Designing a minibinder against a DUF2283 domain-containing protein

A glutamate on one strand of the target, a bacterial DUF2283 domain-containing protein, meets lysine, arginine and methionine side chains from the binder. Around it lies a site rich in acidic residues and threonines, with a small aromatic patch.

Target sequence: MKIHYFADTDTLFIELSDRPSVRTEEINDLVTVDFDIEETLVGVTIESARNQVDLNSINILTNLELKTLQPV

Starting design, a helical minibinder of 83 residues: SIRAIFFSFLKSKPKDYIKAFEKAGEKVLKELKKEGISEKVIEDFLNIFNRKRLIVIKSGGDKKKSKRMMRNVYNQLQIKLNQ

Modelled complex:
Amino acid sequence: MKIHYFADTDTLFIELSDRPSVRTEEINDLVTVDFDIEETLVGVTIESARNQVDLNSINILTNLELKTLQPV
Amino acid sequence: SIRAIFFSFLKSKPKDYIKAFEKAGEKVLKELKKEGISEKVIEDFLNIFNRKRLIVIKSGGDKKKSKRMMRNVYNQLQIKLNQ
């Protein structure tokens, strides 16, 4: 997962995978989502990001130990 | 420059946002080819641009949505250019 911040447009883009987007949906005036051919979420775009997101504190918090997770 | 094309559209007040959106895309495509950008990146740009263009057309050329879609095209193209 990659998080992009575009300073010149004040936009945060959350890239959930590198699979191609085939459909874009506007959730509201500040949030857009992208889906792949399987209808799986691949991207989230947040506009006016400095007013909606704390860009100084991006954390991934889990109740699982990531190093004990095994692929099937 | 590619950036200048996008920001010229964003600052403009055209009478027809659909035509202006399409013209901006044509200028970006020309500039990408002039700069020798790979065919893969050009193909990615066209796919992104055409999806956003359809949203603009469906909106009837709404000012707010047209500018939103152009920002999205610009941001997504930046990712492709840096890969």
């Amino acid at each position: 997962m990659k998080i992009h911040y575009f300073a010149d447009t004040d936009t945060l883009f959350i890239e959930l995978s590198d699979r191609p987007s085939v459909r874009t949906e506007e959730i509201n005036d500040l949030v857009t989502v992208d889906f792949d051919i399987e209808e799986t979420l691949v991207g989230v775009t947040i506009e006016s990001a400095r007013n909606q997101v704390d860009l100084n504190s991006i954390n991934i918090l889990t109740n699982l130990e990531l190093k004990t997770l095994q692929p099937v | 420059s590619i950036r200048a094309i996008f920001f010229s559209f964003l600052k403009s007040k055209p009478k027809d946002y659909i035509k202006a959106f399409e013209k901006a895309g044509e200028k970006v495509l020309k500039e990408l080819k002039k700069e020798g950008i790979s065919e893969k990146v050009i193909e990615d740009f066209l796919n992104i641009f055409n999806r956003k263009r359809l949203i603009v057309i469906k909106s009837g050329g709404d000012k707010k949505k047209s500018k939103r879609m152009m920002r999205n095209v610009y941001n997504q193209l930046q990712i492709k250019l840096n890969q």

All structures and binding effects here are computed rather than measured, and may be mistaken. Each mutant is compared with the parent sequence, meaning the best design so far.

1. Is the R51V/R68H/N75R mutant worth synthesizing for tighter binding? No, it is predicted to bind worse. In the parent sequence, Arg51 touches target Ser21 and Val22, Arg68 pairs with target Glu26 and Glu47, and Asn75 hydrogen-bonds to target Thr9. The mutant cannot be placed reliably on the target, and no single edit can be blamed.

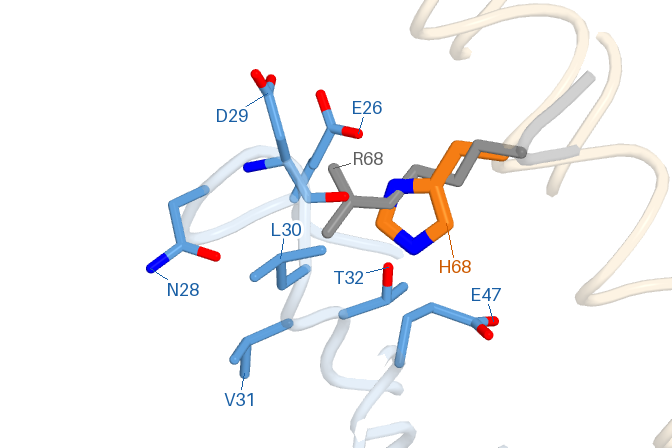
R68H near target Glu26, Asp29 and Glu47, with the old side chain gray, the new one orange and target residues blue. Throughout, dashed lines are the polar contacts of just the one model drawn; the discussion ignores those that don't recur across predictions.

2. Does R3G/K65T/Y74W compromise binding? No, it is predicted to roughly match the parent sequence, which stays. Binder Gly3 gives up the salt bridge to target Asp8, and Thr65 only grazes target Glu26. Binder Trp74 still hydrogen-bonds to Asp8, and the lost charge pairs appear dispensable in this combination.

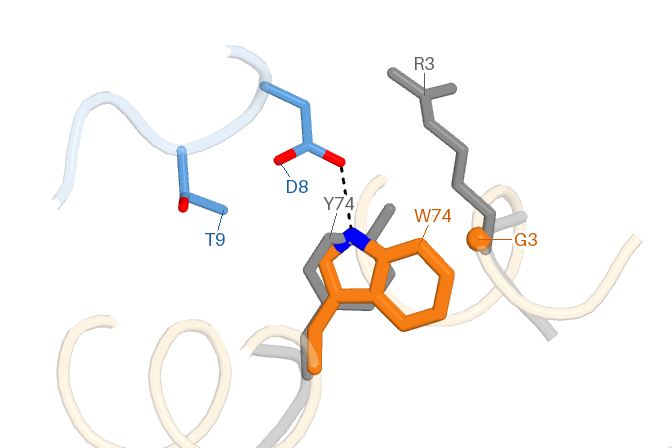
Y74W and R3G beside target Asp8 and Thr9.

3. Is F7H likely to gain or lose affinity? It is expected to lose some. Phe7, in the binder's first helix, rests against target Asp8, whereas histidine finds no lasting contact. Binder Arg3 and Tyr74 also let go of Asp8, suggesting that the phenyl ring helps organize this corner.

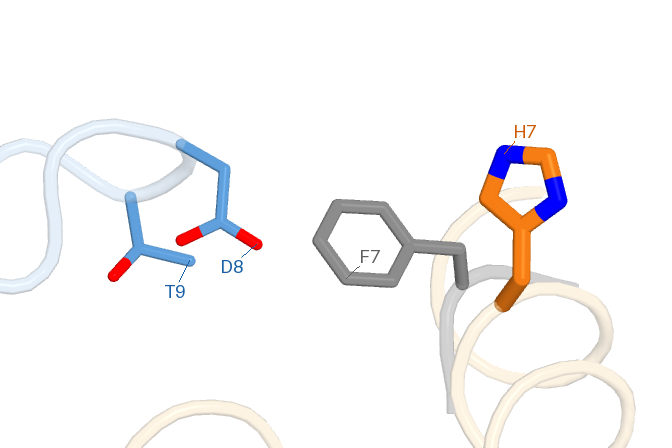
F7H beside target Asp8 and Thr9.

4. Would Y74E make a stronger or weaker binder? Neither, by prediction, so the parent sequence stays. Binder Tyr74 hydrogen-bonds to target Asp8 and lies against it and Thr9, while glutamate holds neither. The tyrosine's contacts may add little, or small gains elsewhere may offset their loss.

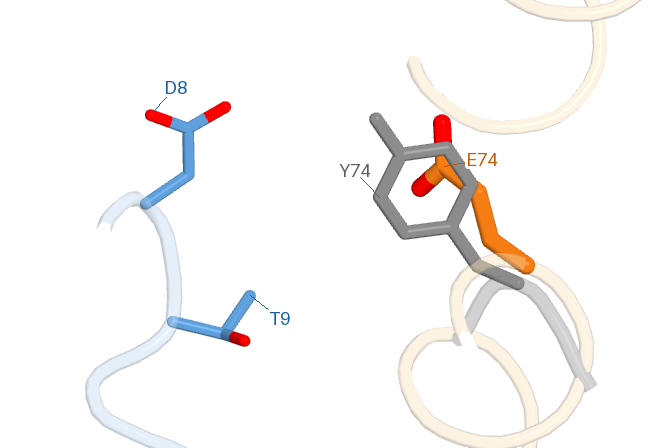
Y74E beside target Asp8 and Thr9.

5. Does R71L lose or gain affinity relative to the parent sequence? It loses predicted affinity. Leucine keeps the fourth helix against target Thr9 but cannot replace the arginine's salt bridge to target Glu47, so the charge probably matters here.

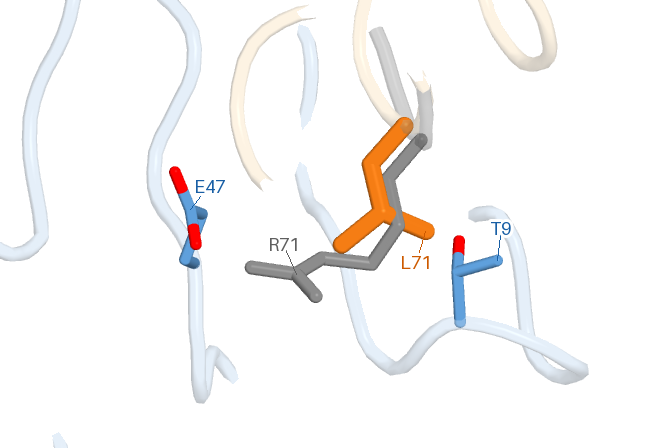
R71L with target Thr9 and Glu47.

6. Would R68K count as an affinity-maturing edit? Yes, the predicted gain is large, and this mutant becomes the parent sequence. Lysine keeps the salt bridge to target Glu26 and the hydrogen bond to the target's Asn28 backbone. It leaves target Asp29 and rests against Glu47 instead of pairing with it. Its smaller charged tip may fit this acidic cluster more easily, though the contacts alone do not explain so large a gain.

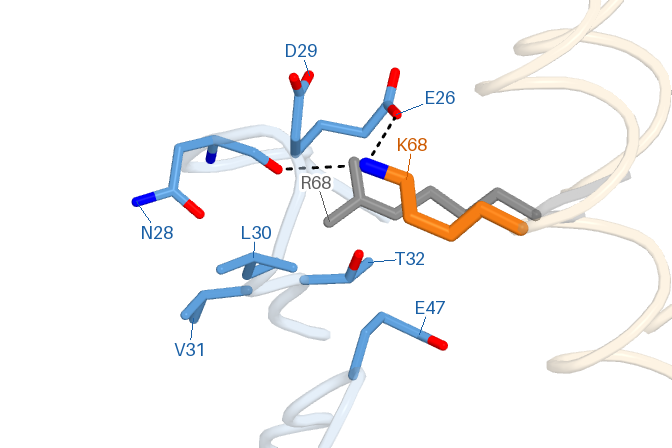
R68K among target Glu26, Asn28, Asp29 and Glu47.

7. Is N72K worth making if the goal is tighter binding? No, it is predicted to bind far worse. Binder Asn72 hydrogen-bonds to target Glu47, whereas lysine reaches to target Asp34 and Thr45. Binder Arg51 meanwhile loses contacts with target Ser21 and Arg23, so the new salt bridge may come at the cost of the surrounding fit.

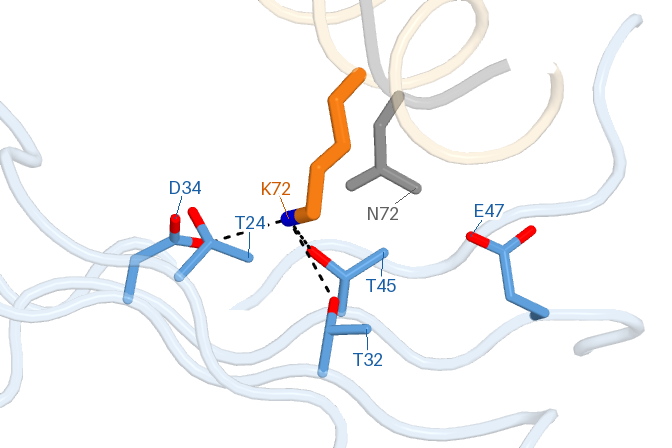
N72K with target Asp34, Thr45 and Glu47.

8. Does N75H compromise binding? Yes, the predicted loss is severe. Binder Asn75 lies against target Phe6 and hydrogen-bonds to both Thr9 and Thr11. Histidine touches the same residues but loses the bond to Thr11, suggesting that a compact amide suits these hydroxyls better than a ring.

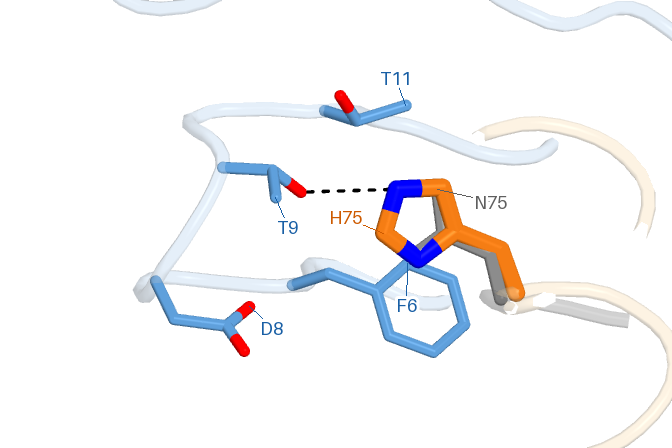
N75H with target Phe6, Thr9 and Thr11.

9. Should R3E be expected to gain or lose affinity? It is expected to lose a great deal. A salt bridge to target Asp8 gives way to two negative charges close together. Since glycine is tolerated here in mutant 2, repulsion is a likelier cause than the missing bridge.

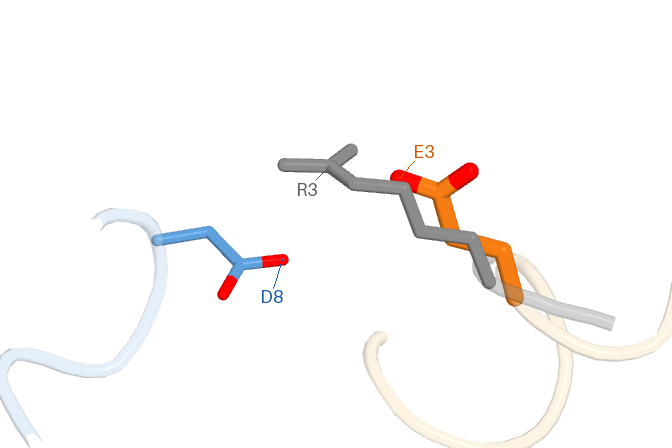
R3E beside target Asp8.

10. With K65S, is the binder stronger or weaker? It is predicted to be stronger, and the edit joins the parent sequence. Serine replaces the salt bridge to target Glu26 with a hydrogen bond. Binder Lys68 already pairs with that glutamate, so a short polar neighbor may serve better than another long, flexible cation.

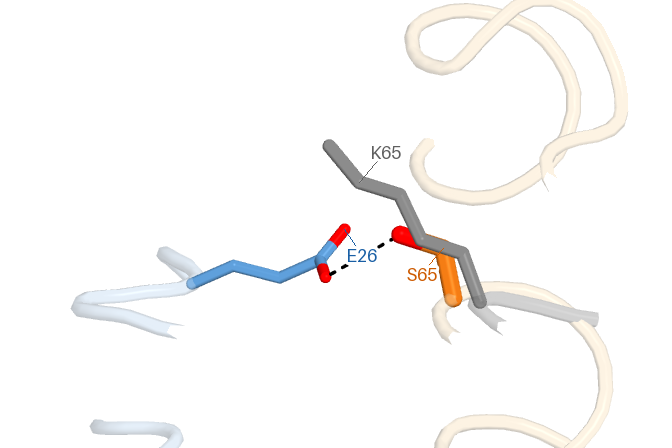
K65S beside target Glu26.

11. Does K64R/K68R/N75L lose or gain affinity? Predicted affinity falls sharply. In the parent sequence, Lys64 and Lys68 pair with target Asp29 and Glu26, and Asn75 hydrogen-bonds to target Thr9, which a leucine side chain cannot do. No dependable structure of the complex emerges, so each edit's share is unknown.

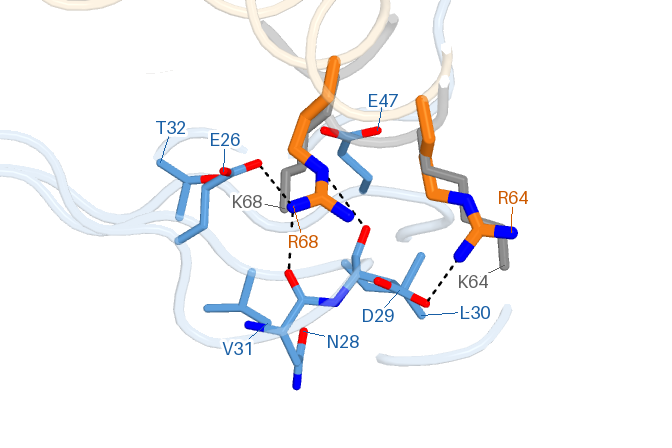
K68R and K64R near target Glu26, Asp29 and Glu47.

12. Does K13D/P14S/I55V mature affinity? Yes, predicted affinity rises, and all three edits enter the parent sequence. Binder Val55 sits against target Thr24 and Glu26 as isoleucine does, while loop positions 13 and 14 make no stable contact before or after. Binder Lys52 gains packing with target Thr24, and Asn75 a hydrogen bond to target Thr11. The binder may seat better, but no one edit can take the credit.

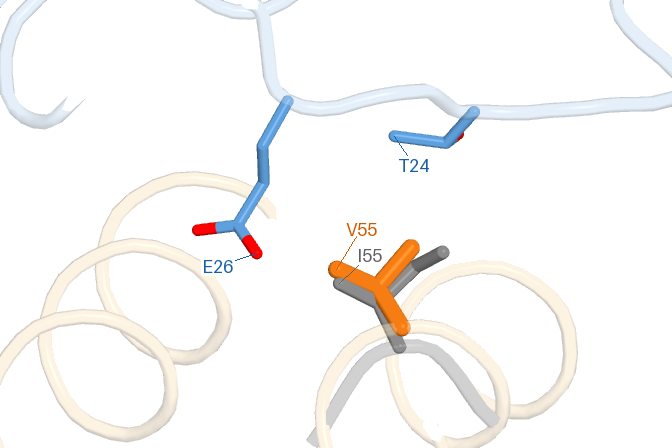
I55V against target Thr24 and Glu26.

13. Is R3K worth synthesizing for a tighter binder? Probably not: predicted binding is about unchanged, and the edit is not kept. Lysine preserves the salt bridge to target Asp8, so either cation seems to serve.

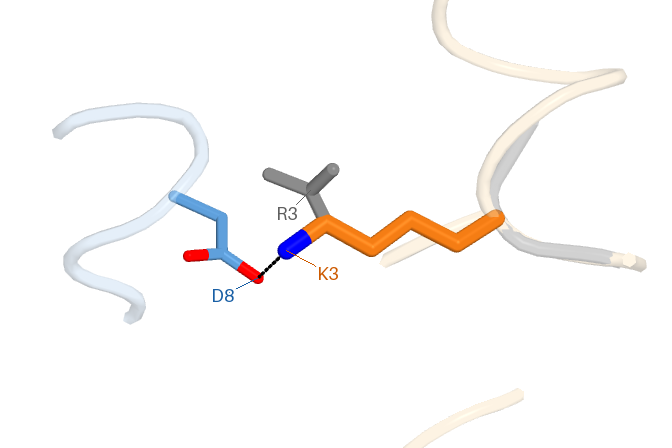
R3K beside target Asp8.

14. Does R51H compromise binding? No, it is computed to be on a par with the parent sequence, which stays. Binder Arg51 lies along target Ser21, Val22 and Arg23 and hydrogen-bonds to Ser21. Histidine touches only Val22, but its hydrogen bond to that residue's backbone may compensate.

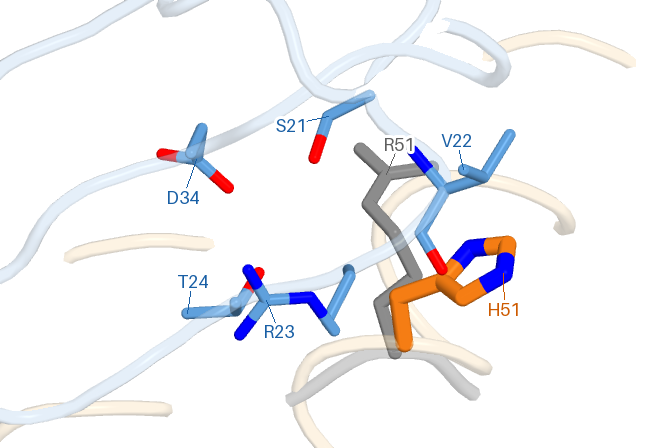
R51H along target Ser21, Val22 and Arg23.

15. Is K52Y/V55I/S65K likely to gain or lose affinity? A large loss is predicted. Binder Tyr52 still touches target Thr24 but lacks the lysine's hydrogen bond to it and salt bridge to target Asp34. Binder Ile55 and Lys68 lose packing with target Glu26 as Lys65 pairs with it again. Undoing K65S plausibly contributes, though the edits are not separated.

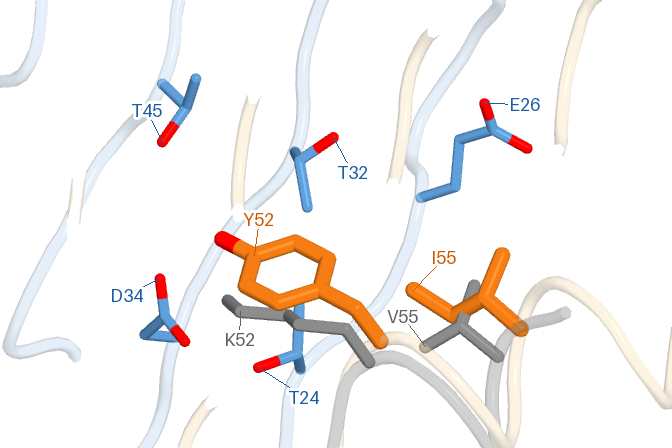
K52Y and V55I near target Thr24, Glu26 and Asp34.

16. Would K11D/V55I/K68R give a stronger or weaker binder? Weaker, by prediction. Binder position 11 has no lasting contact either way, and Ile55 keeps the valine's partners. Binder Arg68 still pairs with target Glu26 but shifts from target Asn28 to Asp29. The result fits the preference for lysine in mutant 6, without isolating it.

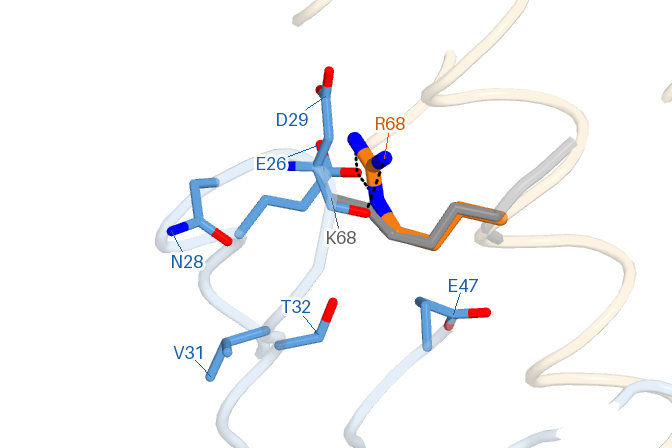
K68R among target Glu26, Asn28, Asp29 and Glu47.

17. Does K52E lose or gain affinity? Neither is predicted, and the parent sequence stays. Glutamate keeps the lysine's hydrogen bond and packing with target Thr24 but puts a like charge near target Asp34. Binder Arg51 takes over the salt bridge to Asp34, which may cushion the reversal.

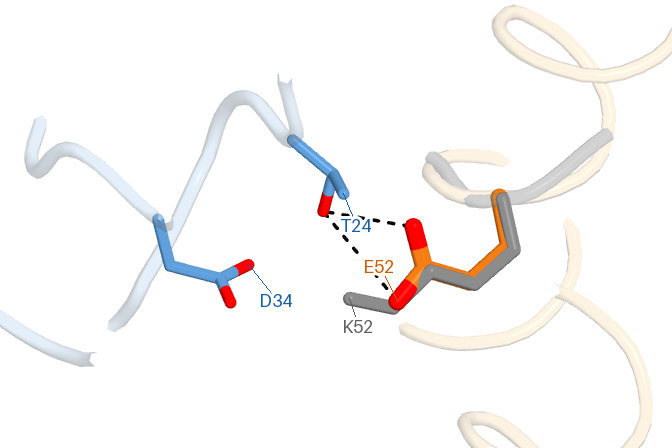
K52E with target Thr24 and Asp34.

18. Would R51H/R71T/Y74H be considered affinity-maturing? No, it erodes predicted affinity. Binder His51 again holds only target Val22, Thr71 touches target Thr9 without bridging to Glu47, and His74 merely brushes target Asp8. Given mutants 4, 5 and 14, losing Arg71 is the likeliest cause.

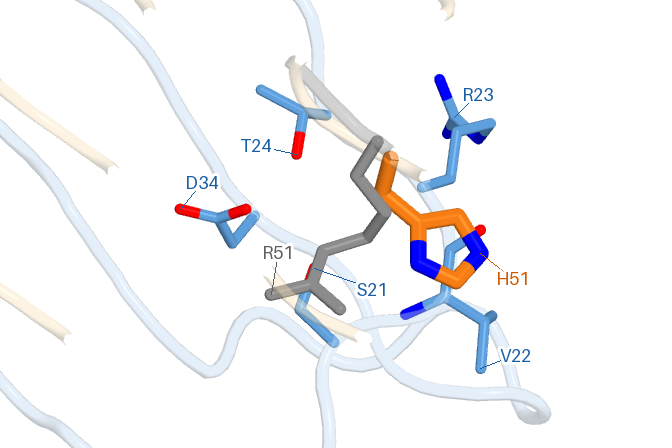
R51H near target Ser21, Val22 and Arg23.

The best design overall is mutant 12, which carries K13D/P14S/I55V/K65S/R68K. It is predicted to bind far better than the starting design, and its interface is modelled with confidence.

Final sequence: SIRAIFFSFLKSDSKDYIKAFEKAGEKVLKELKKEGISEKVIEDFLNIFNRKRLVVIKSGGDKKSSKKMMRNVYNQLQIKLNQ

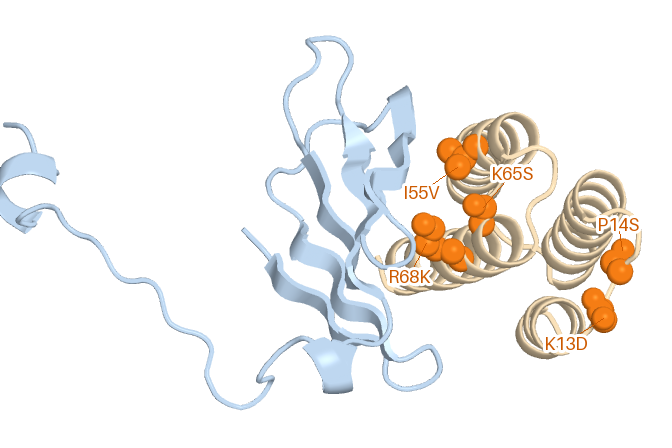
The final complex, with the target pale blue, the binder pale orange and side chains that differ from the start as orange spheres.

The predictions favor a binder whose fourth helix meets the target's acidic residues and threonines with closely fitted polar side chains. Target Glu26 is best served by lysine rather than arginine at binder position 68, and serine rather than lysine at 65. Target Glu47 favors binder Arg71 and Asn72, while target Thr9 and Thr11 favor the small amide of binder Asn75. Binder Gln76 and Ile79 cover the target's aromatic patch, and Lys64 pairs with target Asp29, though none of these is tested alone.

Near target Asp8, the predictions favor phenylalanine over histidine at binder position 7 and accept either arginine or lysine at 3. Binder positions 51 and 74 are more forgiving. Position 52 tolerates either charge with its hydrogen bond to target Thr24 intact, and Val55 is supported only as part of a group. The edits to avoid are an acid at binder position 3, loss of the charge at 71, lysine at 72 and bulkier replacements at 75. Acidic as this site is, an extra salt bridge does not by itself improve predicted binding.